Designing a minibinder against the ribonuclease P protein of Pontimonas

Target: MLPAQHRITRGEDYRRVLGRGSKSRTPLGLVSVLDNALGSPRFGFVVSKAVGNAVLRNLVKRRLRAAAQRLLGEPYSVDVVVRAAPGATKVTVAEAEHELRKVLSR

Starting binder: YNAYDIFYIYFFIVEYYRFLRRRRRGGRARRGITVAALRAYNPNDPDFQKFSDSFIEAVLQEFDYEDLEDQVDDMEDQ

Co-folded model of the target and the binder:
Amino acid sequence: MLPAQHRITRGEDYRRVLGRGSKSRTPLGLVSVLDNALGSPRFGFVVSKAVGNAVLRNLVKRRLRAAAQRLLGEPYSVDVVVRAAPGATKVTVAEAEHELRKVLSR
Amino acid sequence: YNAYDIFYIYFFIVEYYRFLRRRRRGGRARRGITVAALRAYNPNDPDFQKFSDSFIEAVLQEFDYEDLEDQVDDMEDQ
Repeated sequence: MLPAQHRITRGEDYRRVLGRGSKSRTPLGLVSVLDNALGSPRFGFVVSKAVGNAVLRNLVKRRLRAAAQRLLGEPYSVDVVVRAAPGATKVTVAEAEHELRKVLSR
Repeated sequence: YNAYDIFYIYFFIVEYYRFLRRRRRGGRARRGITVAALRAYNPNDPDFQKFSDSFIEAVLQEFDYEDLEDQVDDMEDQ
């Protein structure tokens, strides 16, 4: 589970990242990234029925949280929202970490 | 309507669900969420009020109770 300080907690913040953030298409889906002033990363996830049934959506959410957990030690000063696509059901935690790291290294 | 509009509506729905959950109506909250209820919840939000009933309904159908509950749990410090 992500610690509270690394979670996007406000709907306004989600919308700002999704609206103003730099967007990358990845095997996970659409990854939106917006600079923050915190000196550490924050993550948010959106997983709809387009991904699959409740079991698959829960699996994808858990994998994305685990991948994000592996990035918390990095000095990224960004908010990141992942809008999961159906293909995310085929992505392992290690692959998700790799894709997110690639996006954040820009 | 574009992807940003979908998420505007989605997070409006999420905020309304948070409001209902604080009032201890969680077990029936999702089944009581209608377009009319959403419009009445925050009538001062002109961006939300511009969306058609059918578009709002389509977004409501994209997420079930577990999705809304999980989204709120991720956002709230419990």

The site combines an exposed hydrophobic patch (target Y14, L18 and V46) with many basic side chains, including R15, K49, R57, K61, R65 and R83. The binder lays aromatic residues from helix 1 across the patch, while its acidic C-terminal region faces the positive charges. All structures here are models, and every verdict on binding is a prediction drawn from them, not a measurement.

Each step makes substitutions in the baseline, the best binder so far, and is compared with it.

Step 1. What does Y4F, near the start of helix 1, do?

Result: Predicted binding is essentially unchanged, and the baseline stays. Tyrosine rests against target L18 and G19, whereas phenylalanine, lacking the hydroxyl, only grazes L18. That contact seems to matter little in this pose.

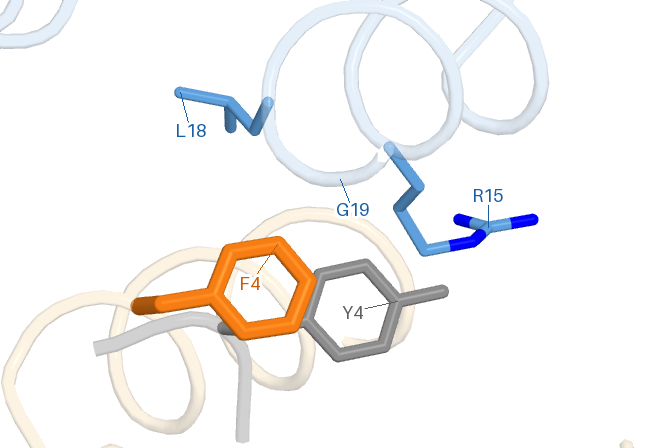
Y4F beside target R15, L18 and G19, with the old side chain gray, the new one orange and target residues blue. Throughout, dashed lines are the polar contacts of just the one model drawn; only those that persist from model to model count as bonds in the text.

Step 2. How do F7L in helix 1 and D77E in the tail fare?

Result: The calculation favors the pair, which becomes the baseline. Leucine keeps the contacts with target L18 and R83 but gives up V46. The longer glutamate hydrogen-bonds to the backbone of target R7, which aspartate hardly reached. Either could account for the gain.

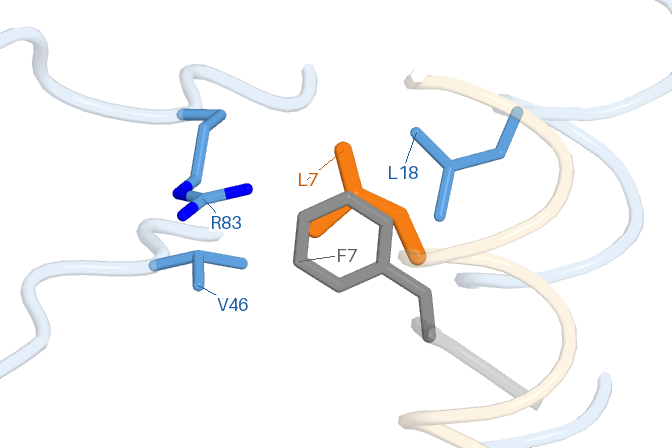
F7L with target L18, V46 and R83.

Step 3. What about F11S and R18K in helix 1, with D67V in helix 6?

Result: The set is strongly disfavored, and no reliable binding pose emerges. In the baseline, binder F11 covers the hydrophobic patch, while R18 and D67 hydrogen-bond to the target backbone at T9 and K49. Serine is probably too small to cover the patch, and valine's side chain cannot hydrogen-bond, but the effects cannot be separated.

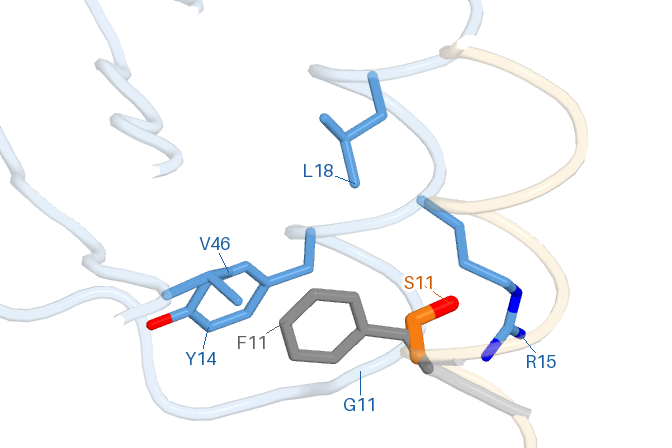
F11S laid onto the earlier design's pose, with target G11, Y14, R15, L18 and V46.

Step 4. What does Y4F do on the current baseline?

Result: It is predicted to stabilize the complex and is kept. Position 4 now lies against target K23 and L30 with either ring, and binder D74 loses a backbone hydrogen bond to target R7. The contacts show no obvious gain, though these greasy neighbors may suit phenylalanine. A substitution's value can depend on its background.

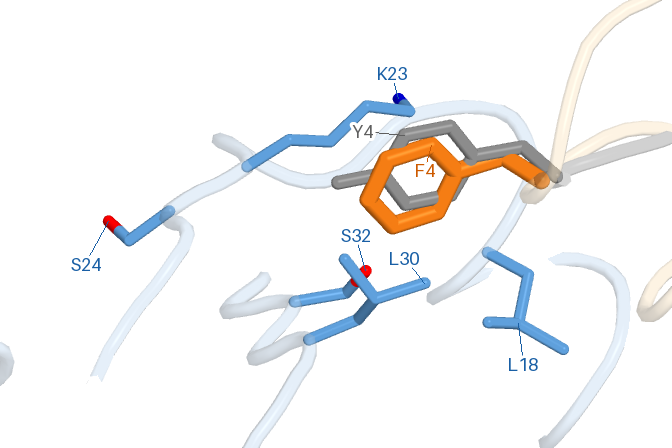
Y4F among target L18, K23, S24, L30 and S32.

Step 5. What happens with D67Q alone?

Result: Predicted binding is sharply reduced. Aspartate sits against target S48 and hydrogen-bonds to the K49 backbone, while the longer, neutral glutamine merely leans on K49. Binder E62 and F63 also lose target R83, suggesting that the aspartate positions this whole segment.

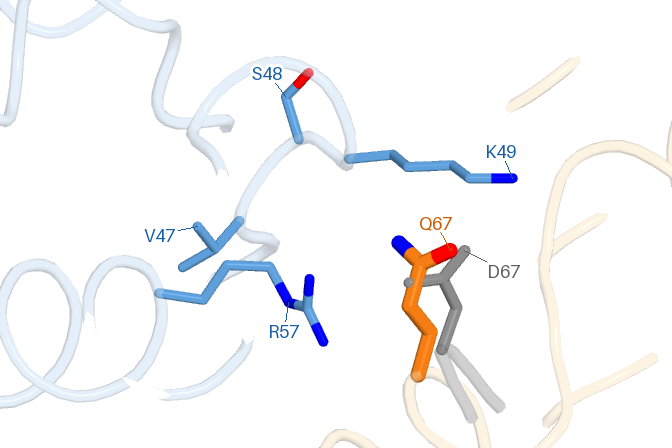
D67Q near target V47, S48, K49 and R57.

Step 6. How does helix 1 respond to F4V, L7M and F11L?

Result: The variant scores far below the baseline, with no dependable pose. All three positions stay hydrophobic, but the rings against target K23 and L30 and over the central patch are gone. Side-chain size and shape probably matter too.

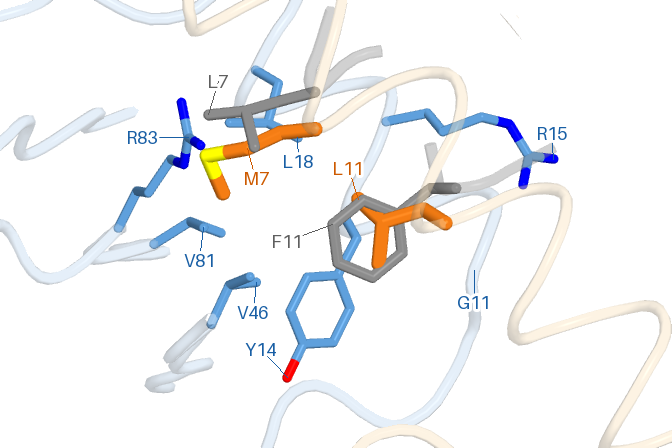
F11L and L7M with target G11, Y14, R15, L18, V46, V81 and R83.

Step 7. What follows from Q71V in helix 6?

Result: It is predicted to destabilize the complex greatly. Glutamine hydrogen-bonds to the backbone of target F45, which valine only brushes. Binder D70 and D74 gain polar contacts, but E62 and F63 lose target R83. The exposed strand backbone apparently needs a polar partner with reach.

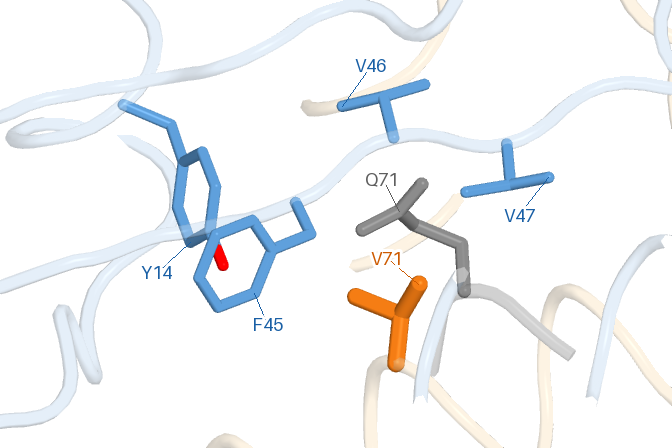
Q71V with target Y14, F45, V46 and V47.

Step 8. What about L7Q and Y8D in helix 1, with D74E in helix 6?

Result: The calculation disfavors them. Q7 gains a hydrogen bond to target R83, but D8 loses target G19, and E74 keeps only the R65 salt bridge of the two that aspartate makes with target K61 and R65. Helix 1 also loses packing on target L30 and V46, which the new polar contacts seemingly cannot offset.

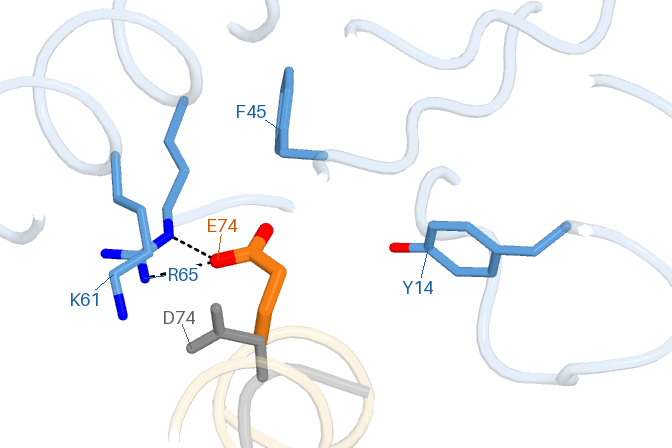
D74E with target Y14, F45, K61 and R65.

Step 9. What does D64S, in the loop before helix 6, do?

Result: It is predicted to be very harmful. Aspartate forms a salt bridge with target K49, which the neutral serine scarcely touches. Binder E66 also loses its bridge to target R57, so this charge may steady its neighbors.

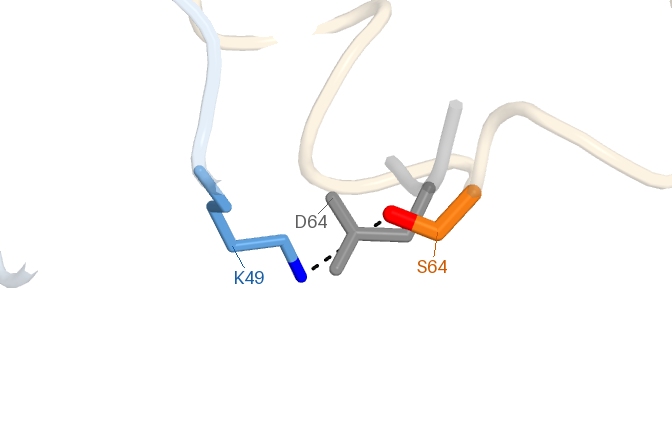
D64S beside target K49.

Step 10. How do F11L, D74Q and E77M fare together?

Result: Predicted binding falls steeply. L11 still meets target Y14, L18 and V46 but loses R15. Q74 trades the salt bridges with target K61 and R65 for a hydrogen bond to the F45 backbone, while M77 retains the bond to R7. Both the smaller hydrophobe and the lost charges may contribute.

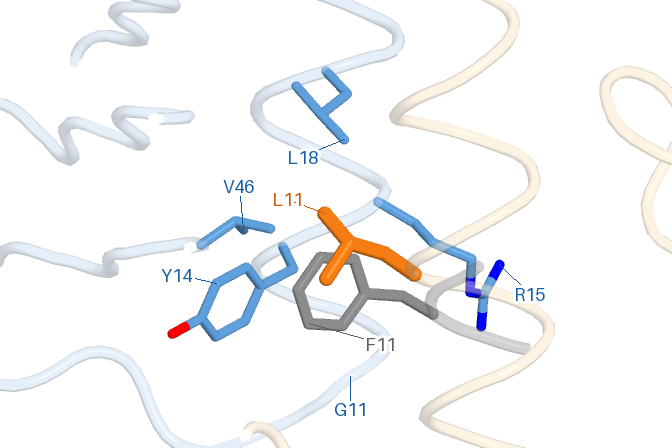
F11L against target G11, Y14, R15, L18 and V46.

Step 11. What comes of F11H with D67E?

Result: This variant ranks far below the baseline and yields no trustworthy pose. Histidine brings a polar ring to the hydrophobic patch, and glutamate may be too long for the spot beside target S48 and K49. Either could be responsible.

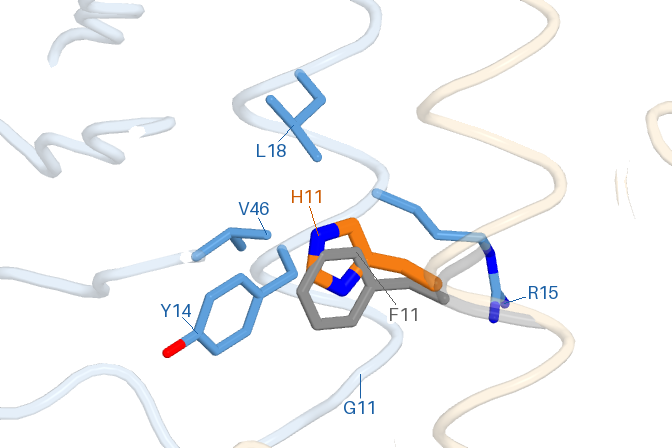
F11H with target G11, Y14, R15, L18 and V46.

Step 12. What do Y10F, F12H and E15D do to helix 1?

Result: Predicted binding is improved, and all three carry forward. F10 stays on target V46. The other gains converge on target R15: binder H12 hydrogen-bonds to it, F11 adds a backbone hydrogen bond, and D15 forms a salt bridge in place of glutamate's contacts with target G11. Engaging this arginine plausibly helps.

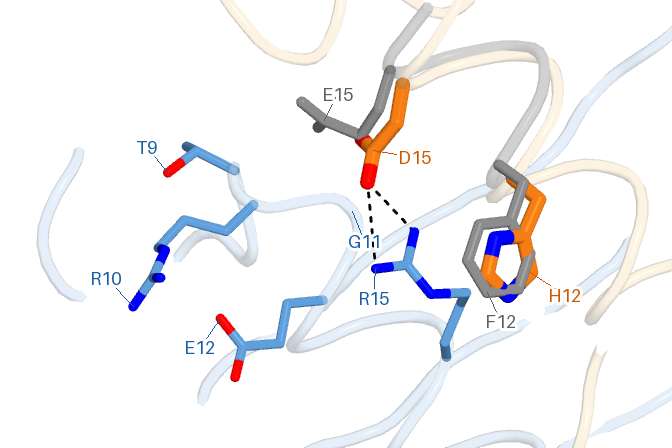
E15D and F12H near target T9, R10, G11, E12 and R15.

Step 13. What about A3E and Y8K in helix 1, with A37Q in helix 3?

Result: The trio scores below the baseline. E3 gains a salt bridge to target R25, but K8 only skims target R15 and G19, where tyrosine lay snugly. Position 37 has no lasting target contact. Lysine beside an arginine is a likely liability.

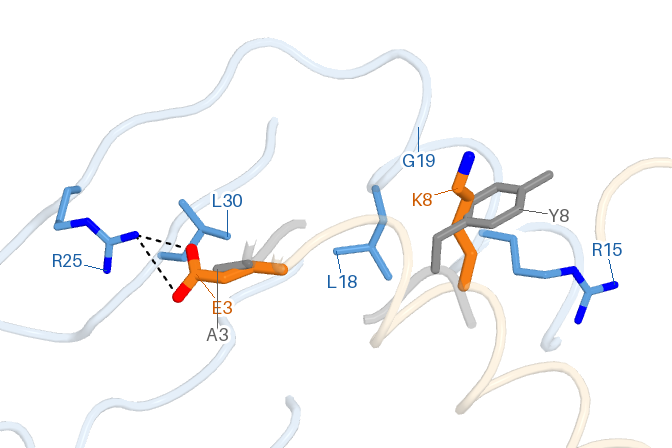
Y8K and A3E with target R15, L18, G19, R25 and L30.

Step 14. And Y8K paired with R24G?

Result: The calculation strongly disfavors the pair. K8 reaches target R15 but loses G19. Position 24 has no steady contact with the target, so contacts hardly explain the size of the drop, although glycine may loosen helix 1.

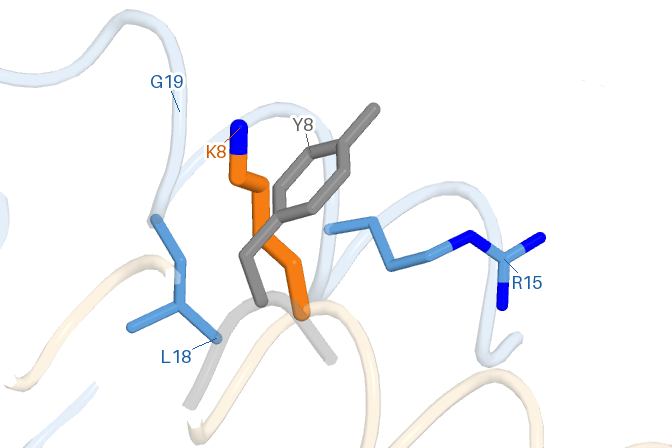
Y8K with target R15, L18 and G19.

Step 15. How do H12F, R28A in helix 2 and P43K in a loop fare?

Result: They are predicted to be helpful and become the baseline. The restored F12 rests on target R15 without histidine's hydrogen bond, which is evidently dispensable. Positions 28 and 43 make no stable target contact, so the source of the gain is unclear.

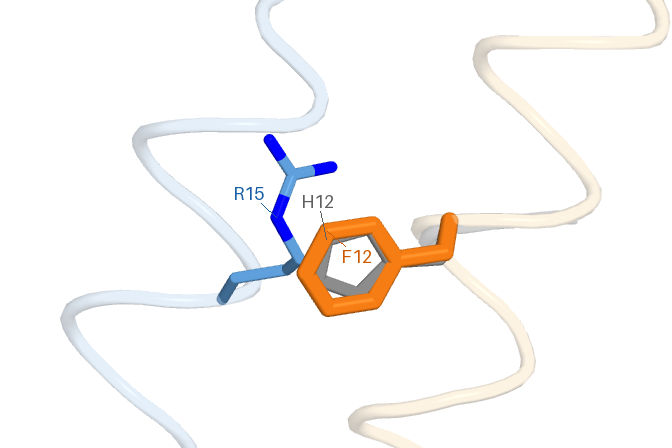
H12F beside target R15.

Step 16. What happens with F10H, F12Y and D70E?

Result: Predicted binding is greatly reduced. H10 leaves target V46, while Y12 stays on target R15. In helix 6, E70 adds a salt bridge with target K61 to the one with R57, yet binder E62 and F63 lose R83. An extra charge pair need not compensate for lost packing.

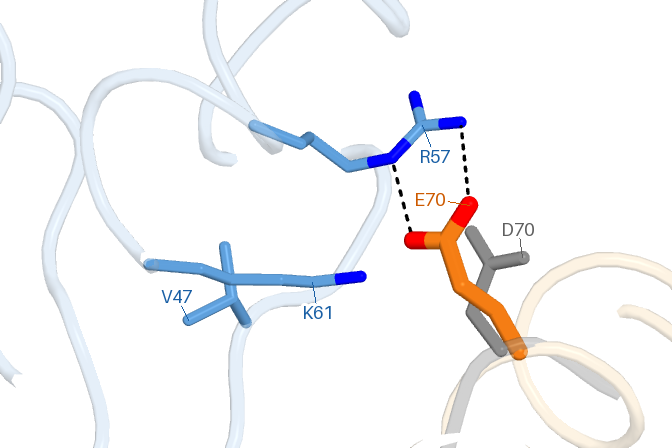
D70E with target V47, R57 and K61.

Step 17. What do E62V in helix 5 and E77D do?

Result: The pair is predicted to destabilize the complex severely. Valine loses both the salt bridge to target R83 and the backbone hydrogen bond with K49. The shorter D77 keeps its bond to target R7 but loses the bridge to R65. Both glutamates may contribute.

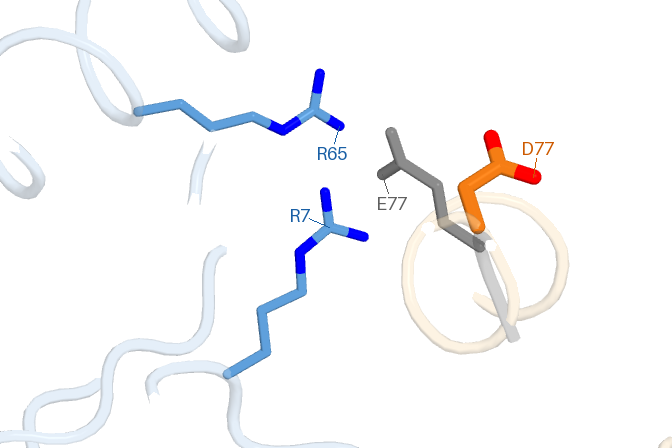
E77D with target R7 and R65.

The best design is the baseline from step 15, which scores far above the start and has a confidently modeled interface. It carries Y4F, F7L, Y10F, E15D, R28A, P43K and D77E.

Final binder: YNAFDILYIFFFIVDYYRFLRRRRRGGAARRGITVAALRAYNKNDPDFQKFSDSFIEAVLQEFDYEDLEDQVDDMEEQ

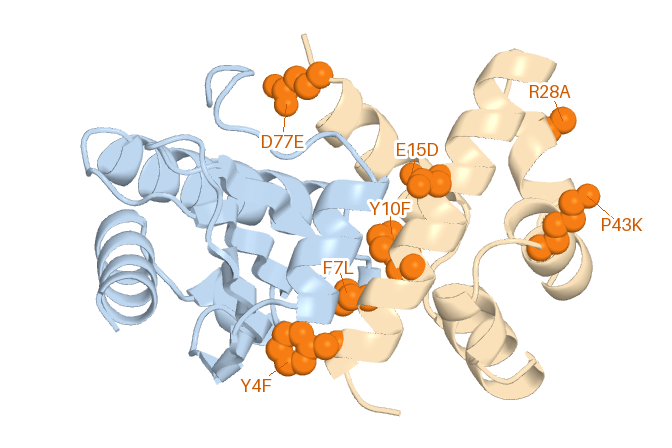
The final complex, with the target pale blue, the binder pale orange and side chains that differ from the start as orange spheres.

What does this target want? The predictions favor a hydrophobic face on binder helix 1: F11 over target Y14, L18 and V46, flanked by F4, L7 and F10. Around target R15, they favor binder Y8, F12 and D15. Every variant replacing F11 or Y8 scores lower, though always with other substitutions present.

The clearest evidence, from single substitutions, favors binder D64 and D67 at target K49, and Q71 at the F45 backbone. The best model also pairs binder E62 with target R83, E66 and D70 with R57, D74 with K61 and R65, and E77 with R65.

The predictions argue against shrinking helix 1's central ring or making it polar, placing lysine beside target R15, and neutralizing the acids facing K49. They also discourage changes that pull binder E62 and F63 away from target R83, a recurring feature of the disfavored variants.